The target is a ClbS/DfsB family protein from Bacillaceae, a bundle of four helices, and the binder is a nanobody. Every structure here is a model, and "better" or "worse" reflects a computed judgement of the interface, not an affinity measured at the bench.

Target sequence: MARPQNKEDLIQASNDHFAELFQRIQSIPEPLRTNEFEFPGLNRSIRDLICHLHEWHLFLENWYTTGMNGEKPAMPAEGYTWRTTPDLNRSIQEKYSRTELSVGIDLVKESHERMMELIESHTNEELFTKKYYKWPGTSSLGAYFVSNTSSHYVWANKIIKKYENHLKRNKVSHKN

Starting nanobody sequence: EVQLVESGGGLVQAGGSLRLSCVASGITSFKHWLAWYRQPPGNERDWVATILGTLTQYADSVKGRFTVSRDNAKNTLYLQMNSLEPEDTATYYCWDQRHKIWGQGTLVTVSS

This is the structural model for those sequences.
Amino acid sequence: MARPQNKEDLIQASNDHFAELFQRIQSIPEPLRTNEFEFPGLNRSIRDLICHLHEWHLFLENWYTTGMNGEKPAMPAEGYTWRTTPDLNRSIQEKYSRTELSVGIDLVKESHERMMELIESHTNEELFTKKYYKWPGTSSLGAYFVSNTSSHYVWANKIIKKYENHLKRNKVSHKN
Amino acid sequence: EVQLVESGGGLVQAGGSLRLSCVASGITSFKHWLAWYRQPPGNERDWVATILGTLTQYADSVKGRFTVSRDNAKNTLYLQMNSLEPEDTATYYCWDQRHKIWGQGTLVTVSS
Repeated sequence: MARPQNKEDLIQASNDHFAELFQRIQSIPEPLRTNEFEFPGLNRSIRDLICHLHEWHLFLENWYTTGMNGEKPAMPAEGYTWRTTPDLNRSIQEKYSRTELSVGIDLVKESHERMMELIESHTNEELFTKKYYKWPGTSSLGAYFVSNTSSHYVWANKIIKKYENHLKRNKVSHKN
Repeated sequence: EVQLVESGGGLVQAGGSLRLSCVASGITSFKHWLAWYRQPPGNERDWVATILGTLTQYADSVKGRFTVSRDNAKNTLYLQMNSLEPEDTATYYCWDQRHKIWGQGTLVTVSS
């Protein structure tokens, strides 16, 4: 699906890719859902991925509430710039390093629901007209939601699919 | 129809406390962006506090004195107001972003 450019497509893509993510997780045998990935990357497990998605929902909520109240949000987070996002992402991974997978799943499902409710509360014009609100700068409010929902879920789905493929390779090797 | 009803306003001496309530009816979810605003006499409506999920935010003028909270089981939003000052005198309103509705307001008068 192409990057959403209107309210209806954003809602559909976000919900479709979110559902796909959990269908993919559920297709992995339960004992294997908590393993670390065999390939490199900051996010070492399914838990790391979904907590990462959740924390970025929380960042967006902070930007939104601050900006909609007429103040300039500290983006991406207090003490960080977009250039230092790799450091921010490392701190997120550490923050959730002891979070149980089942807790992480509950957290991201709740924050996804809040993302959808925020999107629903706006008109298509409010979401996708650039500079409609001051705080997103030259972008649109909808572009911020796209980056933190539908597009972010596509990224997570790709990583979990990579993990599935590694499991299949190990299954074939075991059969030999 | 979704309705918001504020209560708990009244006359209080400076330094006192009040707890405002906002009860929602006609909705199935009261867990999205909710806020308190206030309108001082003869002035515009000003933002006071916001709650969204676990995030709380406050205007600088009330930070440390006011606390926003929510009871999901009762569909109720609260504003605990401590160390009240005469400049806190206003009609207080709750706001529900999802439904884009205001309550009818509750008057708080802080006397010196």

Residues are numbered sequentially along each chain, not by an antibody scheme. The site lies mainly on two helical stretches of the target, one around Glu61 to Asn69 and the other around Glu113 to Ser121. It mixes acids, small polar residues and a few greasier ones, such as Tyr64 and Met68. In the starting model, the binder's first loop (CDR1) sets Lys31 in a salt bridge with target Glu113 and rests Trp33 on Tyr64, Thr65 and Met68. The second loop (CDR2) covers Glu61, Asn62 and Thr65, and the third (CDR3) pairs Arg98 with Glu117. This is the first incumbent.

What happens with leucine in place of Trp33 in CDR1 and phenylalanine in place of Leu55 in CDR2? Trp33 lies against target Tyr64, Thr65 and Met68; Leu55 touches Asn62 and Thr65.

Prediction: the pair is predicted to boost binding strongly, and both replacements carry forward. Leu33 now meets Leu118, while Phe55 reaches Glu61, Asn62 and Arg114. Phenylalanine's larger surface may help it span more of the target, but the two changes arrive together and neither can claim the credit.

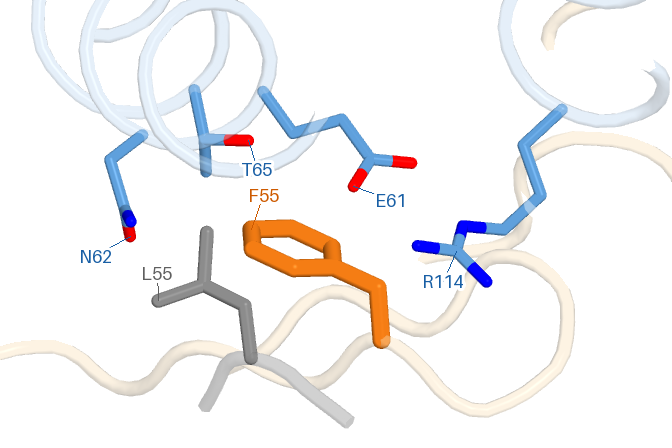
Phenylalanine in place of Leu55, near target Glu61, Asn62, Thr65 and Arg114, with the old side chain gray, the new one orange and the target's residues blue. Throughout, dashed lines are the polar contacts of just the one model drawn; the description keeps to bonds found in a majority of the models.

Next, what do serine in place of Gly53 and phenylalanine in place of Arg98 do to the incumbent? Gly53, in CDR2, only grazes target Glu110 and Arg114. Arg98, in CDR3, forms a salt bridge with Glu117 and lies against Ser121.

Prediction: this design is predicted to diminish binding greatly, so the incumbent stays. The model no longer settles on a dependable arrangement, leaving no new contacts to interpret. A likely factor is that phenylalanine has no charge to offer Glu117, though the share owed to Ser53 is unknown.

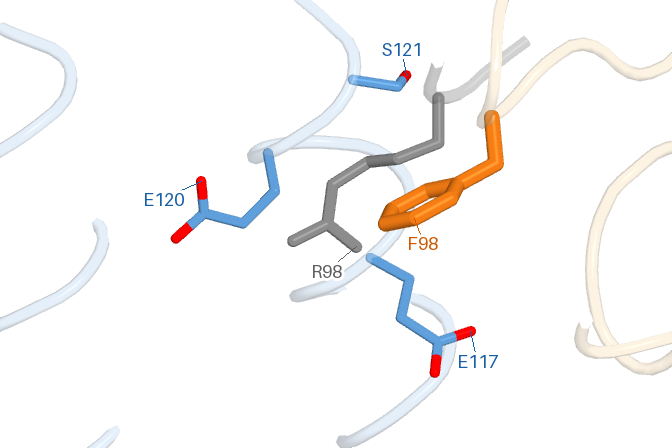
Phenylalanine in place of Arg98, beside target Glu117, Glu120 and Ser121.

Could asparagine in place of Gln57 and leucine in place of Gln97 suit the site? Gln57, in CDR2, touches target Thr65 and hydrogen-bonds to Thr66. Gln97, in CDR3, hydrogen-bonds to Tyr64 and Ser121.

Prediction: binding is predicted to diminish greatly, and the incumbent is kept. Asn57 still reaches both threonines, and its side chain bonds to the backbone of Thr65. Leu97 merely rests on Ser121. The loss probably owes something to leucine's side chain, which cannot form hydrogen bonds, but the pair is not separated.

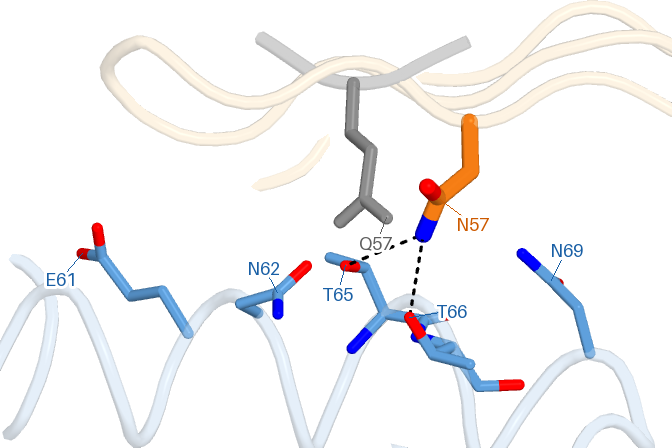
Asparagine in place of Gln57, near target Glu61, Asn62, Thr65, Thr66 and Asn69.

What about aspartate in place of Gly53 and proline in place of Arg98? The incumbent's Gly53 makes only slight contact with target Glu110 and Arg114, whereas Arg98 holds its salt bridge to Glu117 and touches Ser121.

Prediction: this design, too, is predicted to diminish binding by a large margin, and it is set aside. No reliable pose emerges. Proline is uncharged and cannot replace the pairing with Glu117, a plausible contributor, but Asp53 changes at the same time.

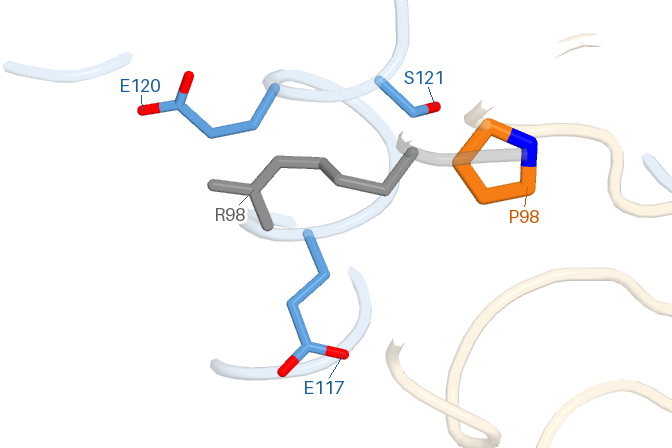
Proline in place of Arg98, beside target Glu117, Glu120 and Ser121.

Now consider tyrosine in place of Thr50 and glycine in place of Arg98. Does the interface hold? Thr50, in CDR2, sits against target Thr65; Arg98 again supplies the salt bridge to Glu117 and contact with Ser121.

Prediction: binding is predicted to diminish greatly, so neither replacement is kept. Tyr50 still meets Thr65, but Gly98 has only a glancing contact with Ser121. Elsewhere, the binder's Tyr37 loses a hydrogen bond to Asn69. With no side chain to carry a charge, glycine likely costs the interface its link to Glu117.

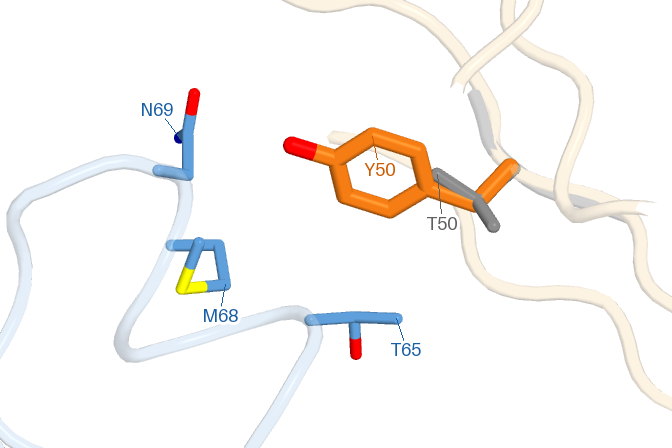
Tyrosine in place of Thr50, near target Thr65, Met68 and Asn69.

What if three residues change at once: phenylalanine in place of Lys31, asparagine in place of Thr50 and leucine in place of Phe55? In the incumbent, Lys31 has no steady partner on the target, Thr50 touches Thr65, and Phe55 covers Glu61, Asn62 and Arg114.

Prediction: the trio is predicted to boost binding plainly and becomes the new incumbent. The binder shifts. Phe31 now lies against Glu61, Arg114, Glu117 and Leu118, and its backbone hydrogen-bonds to Glu117. The side chain of Asn50 bonds to the backbone of Thr65, and Leu55 meets Glu61, Asn62 and Thr65. Phe31's broad aromatic surface may matter, but the trio is not pulled apart.

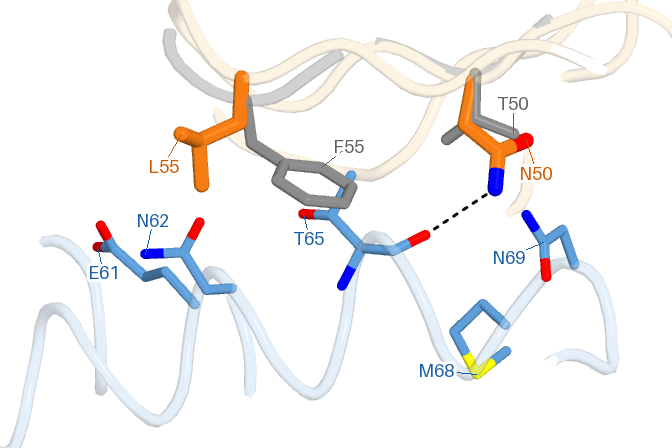
Leucine in place of Phe55 and asparagine in place of Thr50, with the old binder laid onto the new pose near target Glu61, Asn62, Thr65, Met68 and Asn69.

How does CDR1 respond to aspartate in place of Phe31 and phenylalanine in place of Leu33? Phe31 has the contacts just described, and Leu33 now rests on target Tyr64 and Met68.

Prediction: the change is predicted to diminish binding greatly, and the incumbent remains. The model finds no trustworthy arrangement. A negative charge at position 31 would probably be repelled by nearby Glu61 and Glu117, though Phe33 may also contribute.

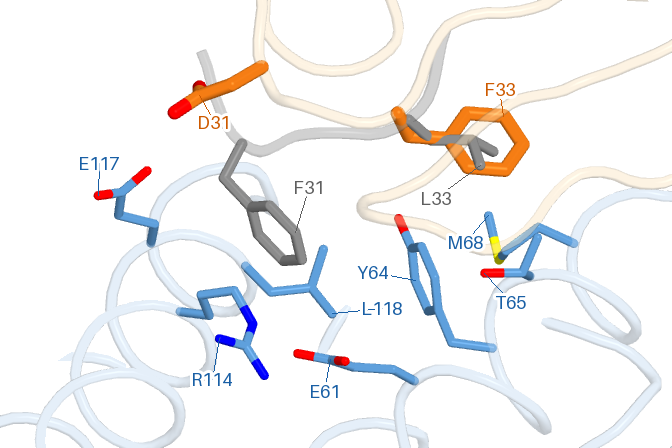
Aspartate in place of Phe31 and phenylalanine in place of Leu33, laid onto the earlier design's pose near target Glu61, Tyr64, Thr65, Met68, Arg114, Glu117 and Leu118.

Is there room for tyrosine in place of Asn50, together with serine in place of Arg98? Asn50's side chain hydrogen-bonds to the backbone of target Thr65, and Arg98 in this pose lies along Glu120 and Ser121.

Prediction: a large drop follows, as this design is predicted to diminish binding; it is not adopted. Again the pose is unreliable. Serine lacks arginine's positive charge, which probably suits this acidic neighborhood, but Tyr50 could be at fault as well.

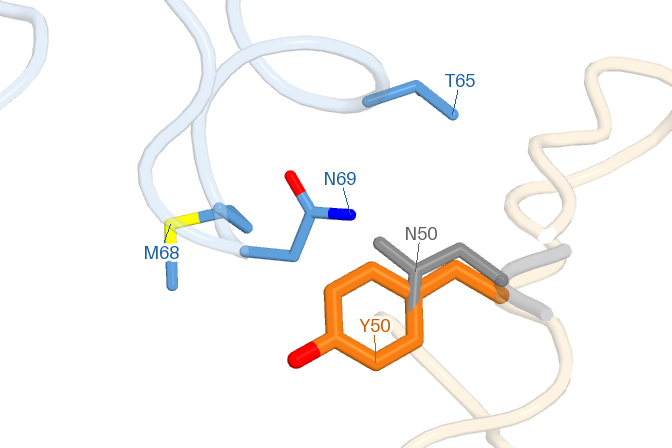
Tyrosine in place of Asn50, near target Thr65, Met68 and Asn69.

Would leucine in place of Gln57 and histidine in place of Gln97 serve better? Gln57 brushes target Thr65, Thr66, Asn69 and Glu71, while Gln97 rests on His122.

Prediction: the pair is predicted to diminish binding, plainly though not drastically, and the incumbent stands. Leu57 settles on Thr65 and Thr66, and His97 moves to Met68. Meanwhile Phe31 loses Glu61 and Arg98 loses Glu120. These contacts do not clearly explain the result.

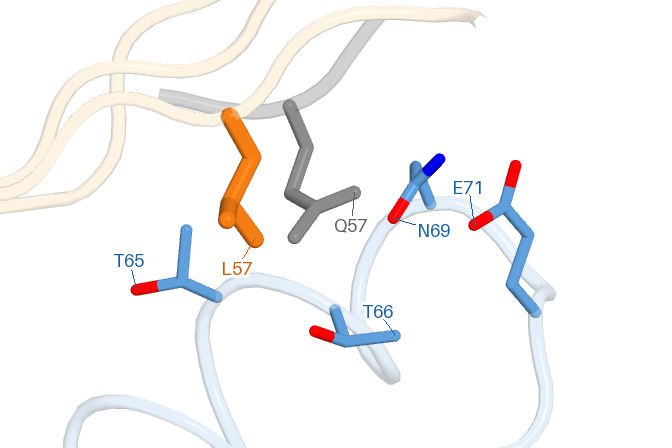
Leucine in place of Gln57, near target Thr65, Thr66, Asn69 and Glu71.

What follows from glutamine in place of Leu33 and phenylalanine in place of Leu55? Leu33 sits against target Tyr64 and Met68, and Leu55 against Glu61, Asn62 and Thr65.

Prediction: binding is predicted to diminish greatly, and both leucines stay. No confident arrangement survives. Polar glutamine is probably a poor match for greasy Met68. Phe55 was part of an earlier incumbent, so its effect may depend on its surroundings.

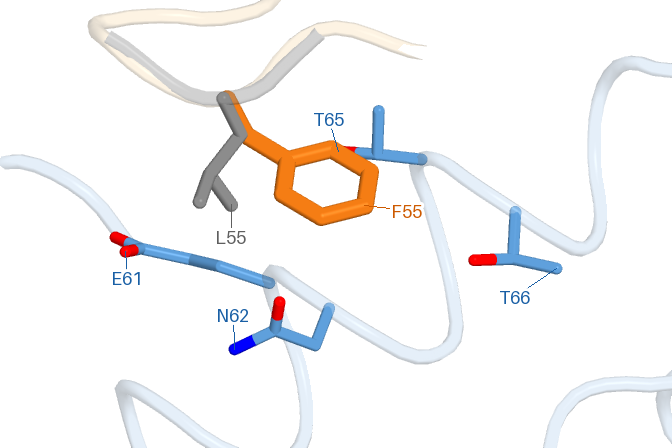
Phenylalanine in place of Leu55, laid onto the earlier design's pose near target Glu61, Asn62, Thr65 and Thr66.

Turn to CDR2 alone: what do arginine in place of Leu55 and tyrosine in place of Gln57 bring? Leu55 still covers target Glu61, Asn62 and Thr65, and Gln57 has only light contact with Thr65, Thr66, Asn69 and Glu71.

Prediction: this design is predicted to boost binding plainly, and both replacements join the incumbent. The pose shifts. Arg55 forms a salt bridge with Glu61 and touches Leu58 and Arg114, although Arg114 carries the same charge. Tyr57 hydrogen-bonds to Glu61 and rests on Thr65. Phe31 now reaches Glu110 and Glu113. Opposite charges at Arg55 and Glu61 offer a likely reason, but the gain belongs to the pair.

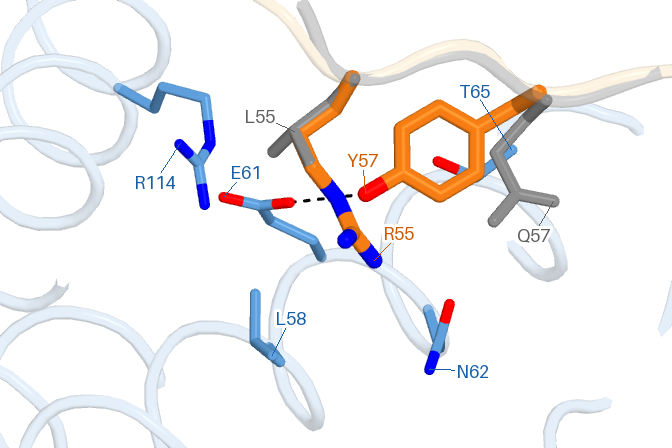
Arginine in place of Leu55 and tyrosine in place of Gln57, with the old binder laid onto the new pose near target Leu58, Glu61, Asn62, Thr65 and Arg114.

Can the middle of the interface take alanine in place of Leu33 and tyrosine in place of Leu52? After the shift, Leu33 only skims target Tyr64, Glu117 and Leu118, while Leu52, in CDR2, rests on Arg114 and Leu118.

Prediction: the two are predicted to diminish binding greatly, and the incumbent is unchanged. The modelled complex loses its definition. Tyrosine is bulkier than leucine and may not fit against Leu118, but Ala33 confounds the reading.

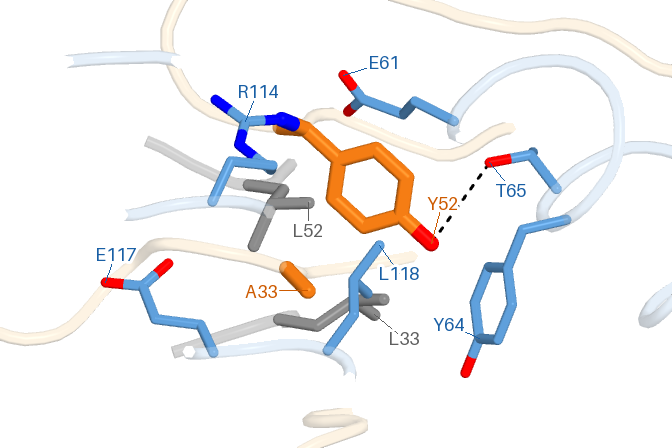
Tyrosine in place of Leu52 and alanine in place of Leu33, near target Glu61, Tyr64, Thr65, Arg114, Glu117 and Leu118.

What becomes of the incumbent with leucine in place of Phe31, arginine in place of Tyr57 and glutamine in place of Arg98? Phe31 touches target Glu110, Glu113, Arg114 and Glu117; Tyr57 hydrogen-bonds to Glu61 and meets Thr65; Arg98 is once more in a salt bridge with Glu117.

Prediction: together they are predicted to diminish binding greatly, and none is retained. The pose shifts, with Leu31 keeping only Glu117 and Gln98 resting on Ser121. Arg57 does gain a salt bridge with Glu71, but that evidently does not compensate. Neutral Gln98 cannot replace the charge pairing with Glu117, one likely cost among three changes.

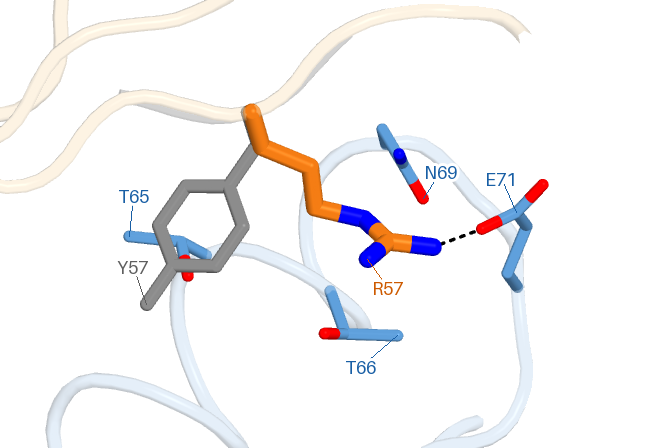
Arginine in place of Tyr57, with the old binder laid onto the new pose near target Thr65, Thr66, Asn69 and Glu71.

Suppose lysine goes in place of Phe31, threonine in place of Asn50 and leucine in place of Arg55. How does the design fare? Phe31 spans Glu110, Glu113, Arg114 and Glu117 on the target, Asn50 lightly meets Thr65 and Asn69, and Arg55 pairs with Glu61 while touching Leu58 and Arg114.

Prediction: binding is predicted to diminish greatly, leaving the incumbent in place. Lys31 makes only faint contact with Glu113 and Glu117, Thr50 touches Thr65, and Leu55 just grazes Leu58 and Glu61. Tyr57 also loses its hydrogen bond to Glu61. Uncharged leucine cannot keep the salt bridge, a probable part of the loss.

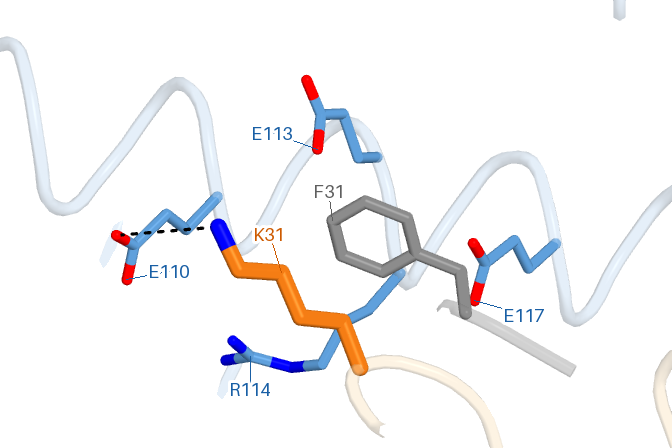
Lysine in place of Phe31, near target Glu110, Glu113, Arg114 and Glu117.

And phenylalanine in place of His32 with arginine in place of Leu33? His32, in CDR1, lies against target Glu117, and Leu33 has slight contact with Tyr64, Glu117 and Leu118.

Prediction: this design is predicted to diminish binding greatly, and the incumbent holds. No dependable pose forms. Arginine's charge might have been expected to suit Glu117, so the contacts alone do not explain the loss.

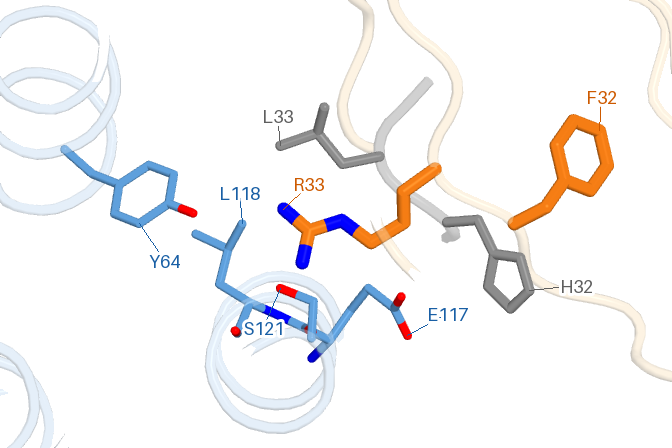
Arginine in place of Leu33 and phenylalanine in place of His32, laid onto the earlier design's pose near target Tyr64, Glu117, Leu118 and Ser121.

The best design overall is therefore the incumbent that gained Arg55 and Tyr57. It also carries Phe31, Leu33 and Asn50, and it is predicted to bind far better than the starting nanobody.

Final nanobody sequence: EVQLVESGGGLVQAGGSLRLSCVASGITSFFHLLAWYRQPPGNERDWVANILGTRTYYADSVKGRFTVSRDNAKNTLYLQMNSLEPEDTATYYCWDQRHKIWGQGTLVTVSS

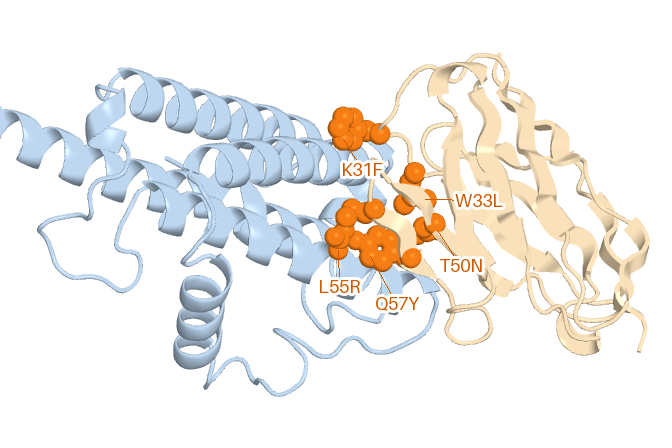
The whole final complex, with the target in pale blue, the binder in pale orange and the side chains that differ from the start as orange spheres.

What, then, does this target want from a binder? The predictions favor positive charge where the target is acidic. Arg98 faces Glu117, and each design that replaces it with phenylalanine, proline, glycine, serine or glutamine fares much worse, though always alongside another change. Arg55 similarly answers Glu61. Charge alone is not enough, however: at position 31, broad, aromatic phenylalanine appears in the better designs, while aspartate, leucine and lysine appear in poorer ones.

Position 33 seems to prefer a medium-sized, greasy leucine. Phenylalanine, glutamine, alanine and arginine all coincide with large losses there, again never alone. Leu52 may likewise need to keep its size, although tyrosine is tested there only once, with Ala33. At position 57, tyrosine can both hydrogen-bond to Glu61 and rest on Thr65, and at position 97, glutamine can hydrogen-bond to Tyr64 and Ser121; the alternatives tried at each accompany losses. Asn50 appears in the better designs, but its own share is unresolved.

The predictions advise against giving up Arg98, placing a negative charge at position 31 among the target's glutamates, or assuming that a new salt bridge will make up for contacts lost elsewhere. Because the replacements were always combined, testing them singly would be the natural way to learn which ones matter.